# Designing a nanobody against a bacterial lipoyl-binding domain

The starting design is a nanobody whose three binding loops all rest on its target, a bacterial lipoyl-binding domain-containing protein, of which the sequence here may be a single domain.

Target: MLIEVKVPELTEGVTEATLLGWNKKKGDRVAEGENLTDLETTKVVVEVVAPAAGTLVEILKEEGNEVGEGDVIARIETDA

Starting design: EVQLVESGGGTVQPGGSLRLSCEVSGTISRIKRMGWDRQAPGKQRELVATINSKGETKYADSVKGRFAISRDKDKNTVYLEMNNLKPEDTAVYYCDVVYRSSSIGRVVRSWGQGTQVTVSS

Computed backbone of the complex, before any changes:
């Protein structure tokens, strides 16, 4: 089953973040809750974690790209 | 704990140049990006330049074409070359690092104590 990794809710008043780099690469196995990447906003750094265990099959945004809340930035192929 | 040590500040005439450096030390597992902020008297601190782990740079509009950021990955050192300096560049310049802290378990941002840059005629 293919699931989306999305940019989580950012802090109040912040609409954009910069992707700081991936801790995983395409093809890597990931666990639920495992840190995948971090986003820098003007206020804080926001962690993006895997919503479920599986294989990271796509990375849609790279280090340095700007992203917004709800943007799909990667996809995970789960066993379920 | 991380320590950030800035150097290279000073007083120059308009049109002059300075090179700032910041050495990052301590227990660091991974630096995500390095950068420089500044705060002029009576103004808010502003981000001046950043360099990420791929070497991509970003600059404030006010310094584009005049300032250059670079880093030495082997030494965890970031530099800011400042050319064609203007009186409005007068500020305290802070080393600004985003890194993954093993003791906190997440990415954090830290600033140094700052180094004074004064551009006066």
């Amino acid at each position: 089953m293919l699931i989306e990794v999305k940019v989580p809710e950012l802090t109040e008043g912040v609409t954009e973040a910069t992707l700081l780099g991936w801790n995983k690469k395409k093809g890597d196995r990931v666990a639920e809750g495992e840190n995948l990447t971090d986003l820098e906003t003007t206020k804080v750094v926001v962690e993006v974690v895997a919503p479920a265990a599986g294989t990271l099959v796509e990375i849609l945004k790279e280090e340095g790209n700007e992203v917004g809340e709800g943007d799909v930035i990667a996809r995970i192929e789960t066993d379920a | 704990e991380v320590q950030l040590v800035e150097s290279g500040g000073g007083t120059v005439q308009p049109g002059g140049s300075l090179r700032l450096s910041c050495e990052v030390s301590g227990t660091i597992s991974r630096i995500k990006r390095m950068g420089w902020d500044r705060q002029a008297p009576g103004k808010q601190r502003e981000l001046v330049a950043t360099i990420n782990s791929k070497g991509e740079t970003k600059y404030a509009d006010s310094v584009k074409g005049r300032f250059a950021i670079s880093r030495d990955k082997d030494k965890n050192t970031v530099y800011l070359e400042m050319n064609n300096l203007k009186p409005e560049d007068t500020a305290v310049y802070y080393c600004d690092v985003v890194y993954r802290s093993s003791s906190i378990g997440r990415v954090v941002r830290s600033w140094g104590q700052g180094t004074q840059v004064t551009v006066s005629s």

Numbering runs sequentially along each chain and follows no antibody scheme. In the binder's CDR1, R30 and K32 hydrogen bond to target N23, K32 lies against target L20, and R33 forms a salt bridge with target E40. In CDR2, N52, S53 and K54 gather around target E63. In CDR3, V107 rests on target D38 and V45.

All structures here, and all gains or losses in binding, are computed rather than measured. Each variant makes one or two swaps in the best design so far and is compared with it.

## The loops around the target's E40 and E63

What happens when R33G removes the binder side chain that forms a salt bridge with target E40? Predicted binding is reduced, and the variant has no reliable placement on the target. Glycine offers no charge to pair with the glutamate, and it may also loosen CDR1.

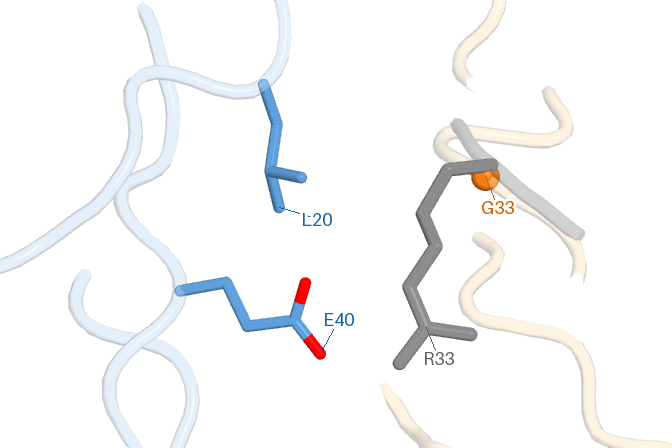
R33G overlaid on the earlier design's pose near target L20 and E40, with the old side chain gray, the new one orange and target residues blue. Dashes in these pictures mark polar contacts in a single prediction; the description keeps to bonds found in a majority of the models.

How does N52R/R100Y fare, given that binder N52 leans on target E63 and R100 only grazes target N35 and D38? The pair is predicted to be harmful, and its pose is uncertain. An arginine near E63 sounds attractive, but it may be too long for the space, while tyrosine gives up a positive charge near D38. Either swap could be responsible.

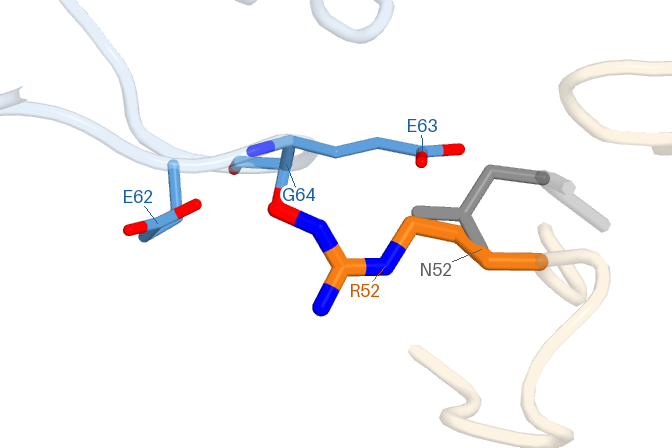
N52R with target E62, E63 and G64.

What if the tyrosine has a different partner, in V98K/R100Y? Binder V98 lightly brushes target L20, E40 and V45, and R100 is at the edge of N35 and D38. This combination is expected to reduce affinity, with no dependable pose. Lysine may be awkward beside the greasy L20 and V45, although the shared R100Y could account for both this loss and the previous one.

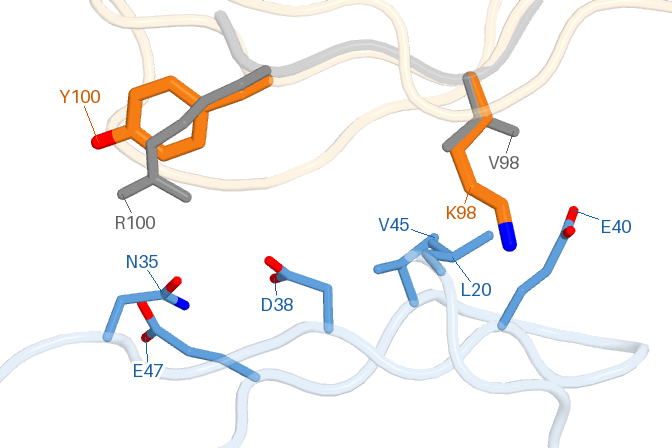
V98K/R100Y overlaid on the earlier pose, with target L20, N35, D38, E40, V45 and E47.

Next, what does R33N/E56V do, replacing the binder's bridge to target E40 and a glutamate that skims target E63 and G64? It is predicted to be damaging, and how it would sit is unclear. Asparagine is neutral and probably too short to reach E40. The valine's share cannot be separated out.

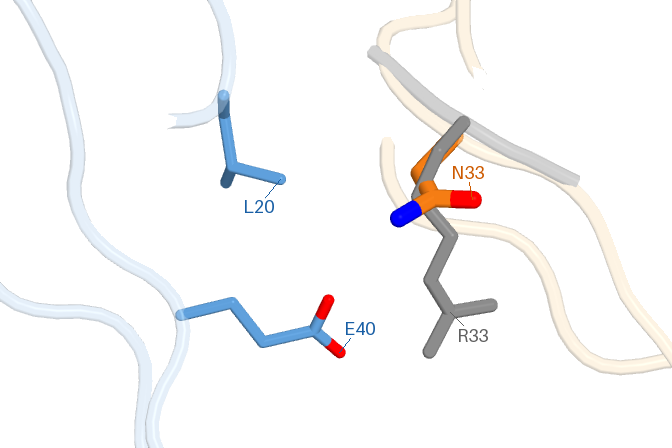
R33N overlaid on the earlier pose, with target L20 and E40.

Binder K32 touches target L20 and hydrogen bonds to N23, while S53 hydrogen bonds to target E63. How does K32L/S53D change things? Predicted binding is reduced, and no convincing pose emerges. Leucine could suit L20 but its side chain cannot hydrogen bond, and aspartate brings a negative charge toward a glutamate. Both are plausible costs.

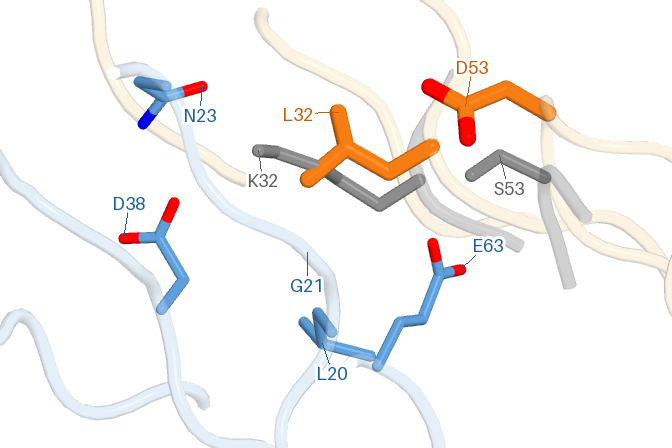
K32L/S53D with target L20, G21, N23, D38 and E63.

What about R33K, which keeps a positive charge where the binder pairs with target E40? This swap is predicted to be harmful and leaves the placement in doubt. Charge alone is apparently insufficient. Arginine reaches farther than lysine, and its flat guanidinium group can engage both oxygens of a carboxylate.

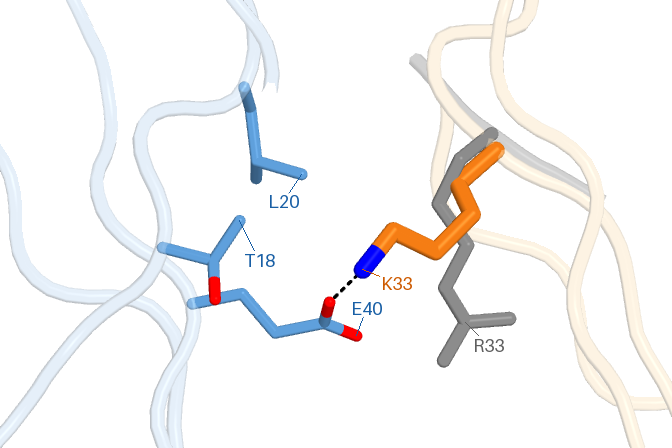
R33K with target T18, L20 and E40.

And R33Y, which puts an aromatic ring in place of the same salt bridge to target E40? It is expected to reduce affinity, again without a trustworthy pose. Tyrosine has length and a hydroxyl group but no positive charge. Together with the lysine result, this suggests that the site needs both the charge and the shape of arginine.

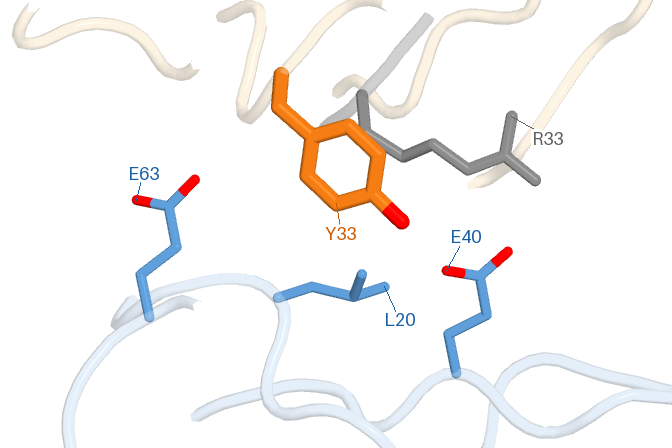
R33Y with target L20, E40 and E63.

## CDR3 and the neighboring loops

Binder R30 hydrogen bonds to target N23, and V107 sits against target D38 and V45. What follows from R30K/V107P? The pair is expected to enhance affinity, and it becomes the best design so far. K30 hydrogen bonds to the backbone of target W22, while P107 keeps the valine's contacts. Nearby, binder K32 gains a hydrogen bond to the backbone of target G21 and contact with D38, and R33 settles against target L20. Proline may stiffen CDR3 and help the loops seat together, but neither swap is tested alone.

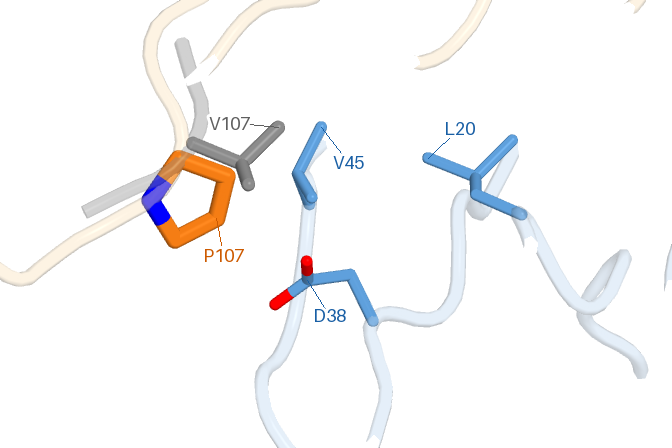
V107P with target L20, D38 and V45.

With those swaps in place, what does S53R/R109N bring? Binder S53 hydrogen bonds to target E63, and R109 lies at the fringe of target E40 and T42. Predicted binding is sharply reduced, with no reliable pose. Arginine may crowd a spot where the binder's backbone approaches E63, and asparagine removes a positive charge near E40.

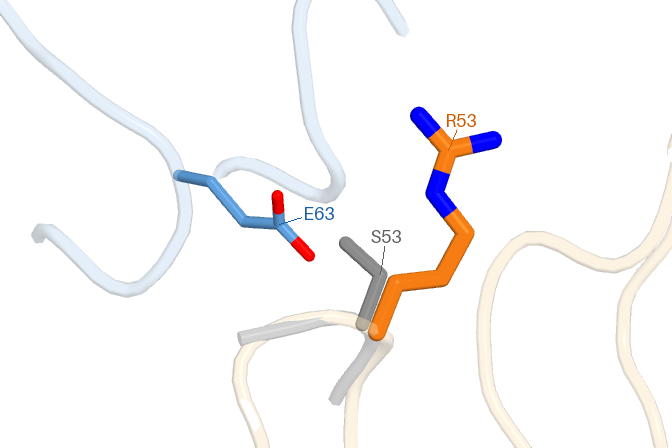
S53R with target E63.

How does R100Y behave by itself? In the best design so far, binder R100 touches and hydrogen bonds to target N35, and forms salt bridges with D38 and E47. The swap is predicted to be very damaging, and the variant cannot be placed with confidence. Here the loss belongs to a single change, most likely because a neutral ring cannot satisfy this acidic patch.

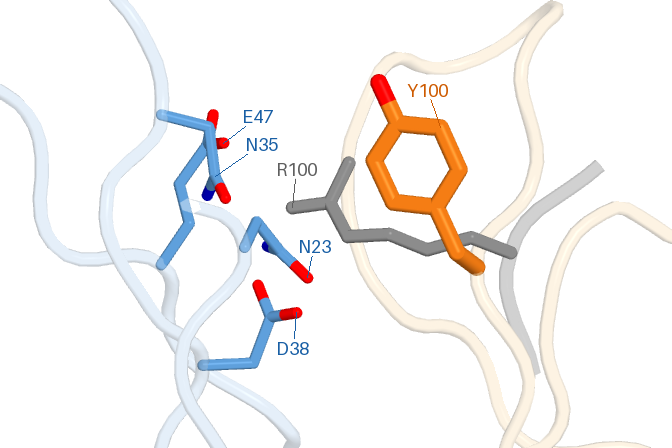
R100Y overlaid on the earlier pose, with target N23, N35, D38 and E47.

What comes of R33F/S53D, when binder R33 lies against target L20 and bridges to E40, and S53 hydrogen bonds to target E63? A large drop in affinity is expected, and the pose is unresolved. Phenylalanine might cover L20, but it cannot pair with E40, and aspartate probably repels E63.

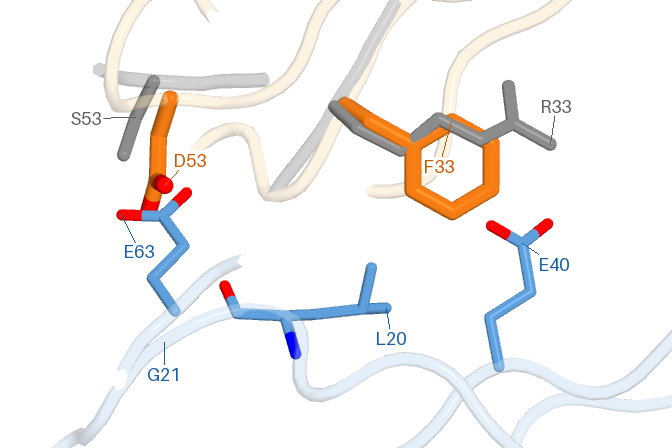
R33F/S53D overlaid on the earlier pose, with target L20, G21, E40 and E63.

What do two prolines do in S53P/G105P? Binder S53 hydrogen bonds to target E63, whereas G105 hardly reaches target E47. The pair is predicted to be harmful. P105 stays marginal, and P53 only grazes E63. Binder K54 also loses its hydrogen bond to the E63 backbone, although K58 gains one to the backbone of target G64. Proline has neither a hydroxyl nor a backbone NH, which probably explains the looser hold on E63.

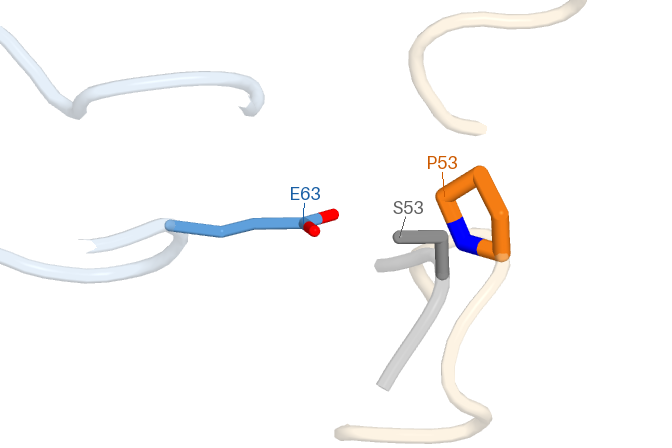
S53P with target E63.

Binder P107 rests on target D38 and V45, so what happens with the larger hydrophobic side chain of P107L? Predicted binding is greatly reduced, and no clear pose remains. Valine and proline both fit here, which suggests that leucine projects too far. The loss of proline's rigidity may add to the cost.

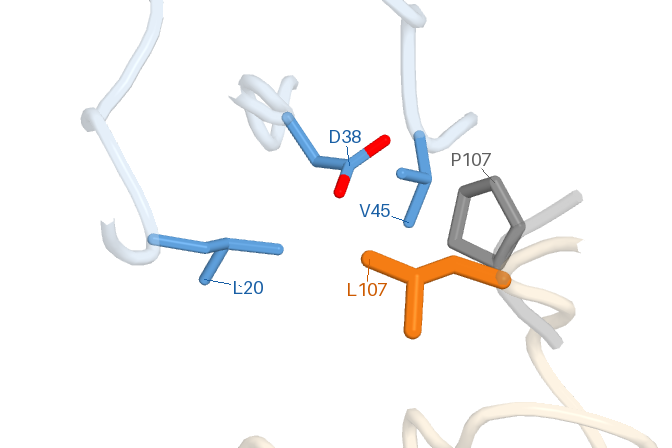
P107L with target L20, D38 and V45.

## The polar contacts of the three loops

How does the interface respond to K32Q/S53T? Binder K32 lies against target L20 and D38, hydrogen bonds to N23 and the G21 backbone, and forms a salt bridge with D38. S53 hydrogen bonds to target E63.

The pair is predicted to be advantageous and is carried forward as the best design so far. Q32 keeps the L20 and G21 contacts, gives up N23, and meets D38 with a hydrogen bond instead of a salt bridge. T53 preserves serine's hydrogen bonds and adds packing against E63, presumably through its methyl group. Position 32 evidently need not be charged, though the gain cannot be assigned to either swap.

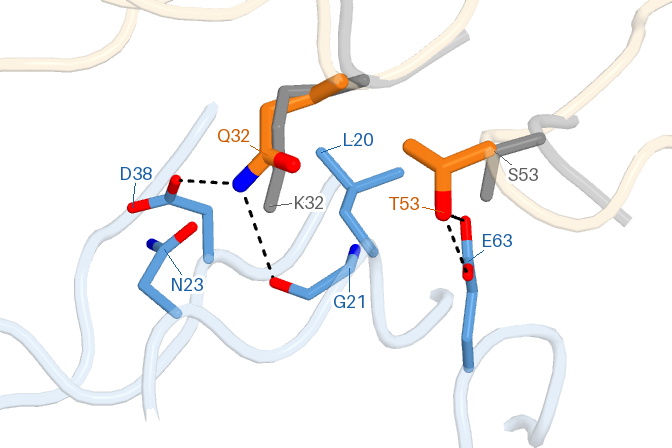
K32Q/S53T with target L20, G21, N23, D38 and E63.

What is the effect of E56P/R100Y on this new design? Binder E56 skims target E63 and G64, while R100 rests on target N35 and bridges to D38 and E47. The variant is expected to reduce affinity severely, and its placement is uncertain. Since R100Y alone was already predicted to be very costly, the result says little about the proline.

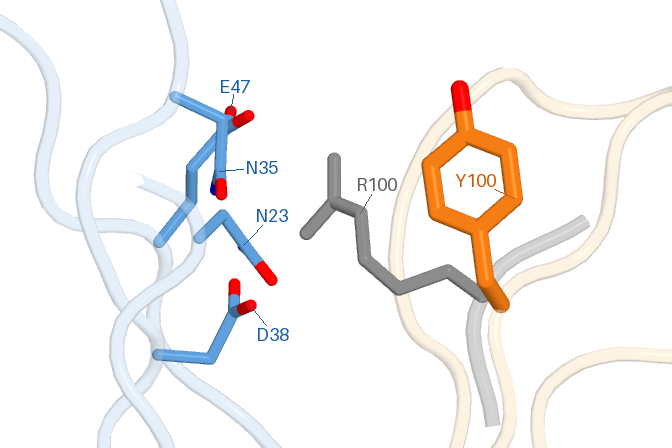
R100Y with target N23, N35, D38 and E47.

Binder Q32 touches target L20 and hydrogen bonds to D38 and the G21 backbone, while E56 remains at the margin of target E63 and G64. Where does Q32T/E56L lead? It is predicted to be highly damaging, with no credible pose. Threonine is polar but may be too short to span G21 and D38 as glutamine and lysine do. The leucine may contribute too.

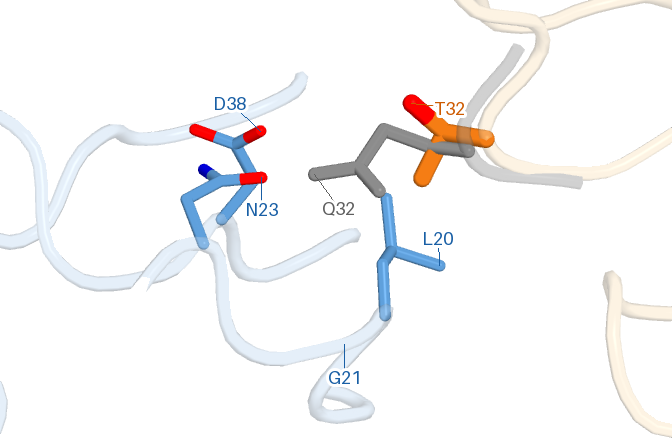
Q32T with target L20, G21, N23 and D38.

What if R100S/P107K moves a positive charge along CDR3? Binder R100 contacts target N35 and bridges to D38 and E47, and P107 now lies against target D38, V45 and E47. Predicted binding is much reduced, and the pose is in doubt. Serine cannot reproduce the salt bridges, and lysine, like leucine, may be too large for position 107. The charge does not seem transferable in this way.

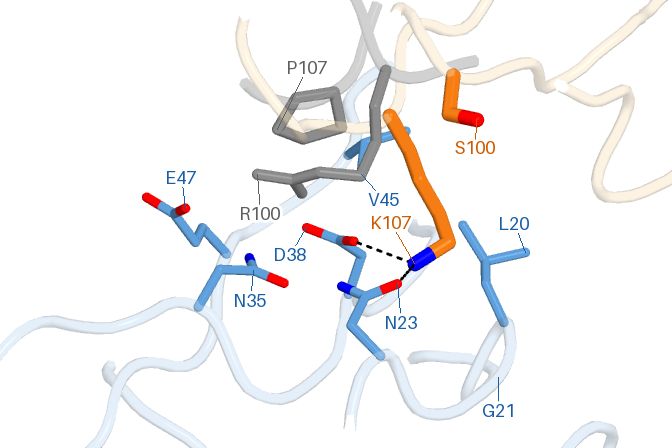
R100S/P107K with target L20, G21, N23, N35, D38, V45 and E47.

## The outer edges of the site

How does K30T/N52Y turn out, when binder K30 hydrogen bonds to target N23 and the W22 backbone, and N52 leans on target E63? It is predicted to be strongly harmful. T30 makes no lasting contact, while Y52 spreads over target T18, L20, E63 and G64. Binder K54 even gains a salt bridge to target E62 and a backbone hydrogen bond to E63. These additions do not explain the loss. The missing K30 bonds may outweigh them, or the ring may disturb the overall fit.

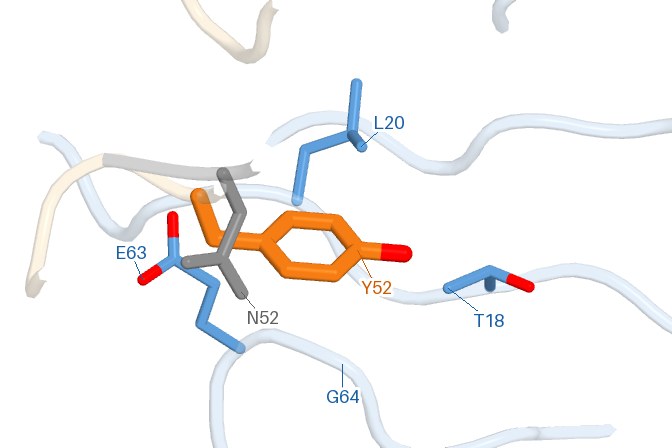
N52Y with target T18, L20, E63 and G64.

What does I104L do at a binder position in CDR3 that has no steady contact with the target? It is predicted to be helpful, and the swap is kept. L104 makes no steady contact either, so the contacts offer no explanation. An effect on the loop's shape is possible, but that is a guess.

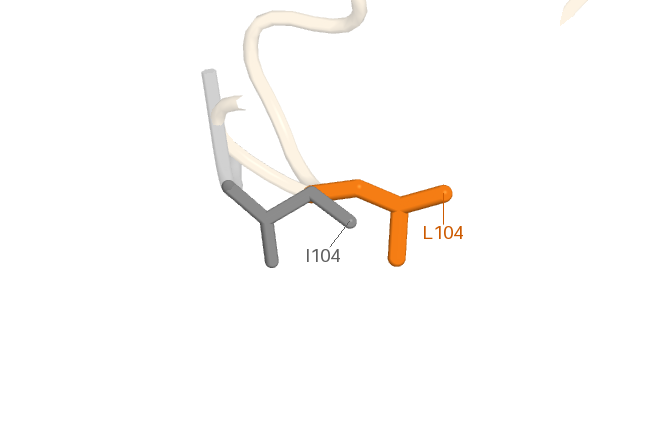
I104L, with no target residue close enough to be drawn.

## What this target wants

The best design overall carries R30K/K32Q/S53T/I104L/V107P. Its predicted binding is much improved over the start, and its modelled interface is moderately confident.

Final design: EVQLVESGGGTVQPGGSLRLSCEVSGTISKIQRMGWDRQAPGKQRELVATINTKGETKYADSVKGRFAISRDKDKNTVYLEMNNLKPEDTAVYYCDVVYRSSSLGRPVRSWGQGTQVTVSS

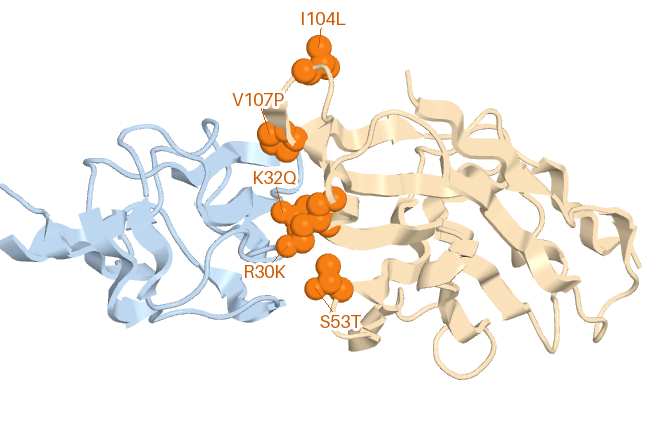
The final complex, with the target pale blue, the binder pale orange and the side chains that differ from the start as orange spheres.

The predictions favor arginines aimed at the target's acidic strands: binder R33 for target E40, and R100 for D38 and E47. Single swaps support both most directly, and even lysine does not substitute at 33. In the final model, binder R109 also bridges to target E40, and V98 rests on V45.

Elsewhere in CDR1, they favor long polar side chains, with lysine at 30 reaching target W22 and N23, and glutamine at 32 spanning L20, G21 and D38. Around target E63, they favor a small hydroxyl-bearing residue at 53, threonine in the best design, flanked by N52 and K54. These preferences rest on paired swaps and are less certain. In CDR3, they favor a compact residue such as proline at 107, over target D38, V45 and E47, and leucine at 104 for reasons the contacts do not reveal.

The predictions argue against replacing R33 or R100, shortening the side chains at 30 or 32, placing a charge or proline at 53, and adding bulk at 52 or 107. On this surface, the right reach and shape appear to matter as much as opposite charge, and extra contacts alone do not ensure better predicted binding.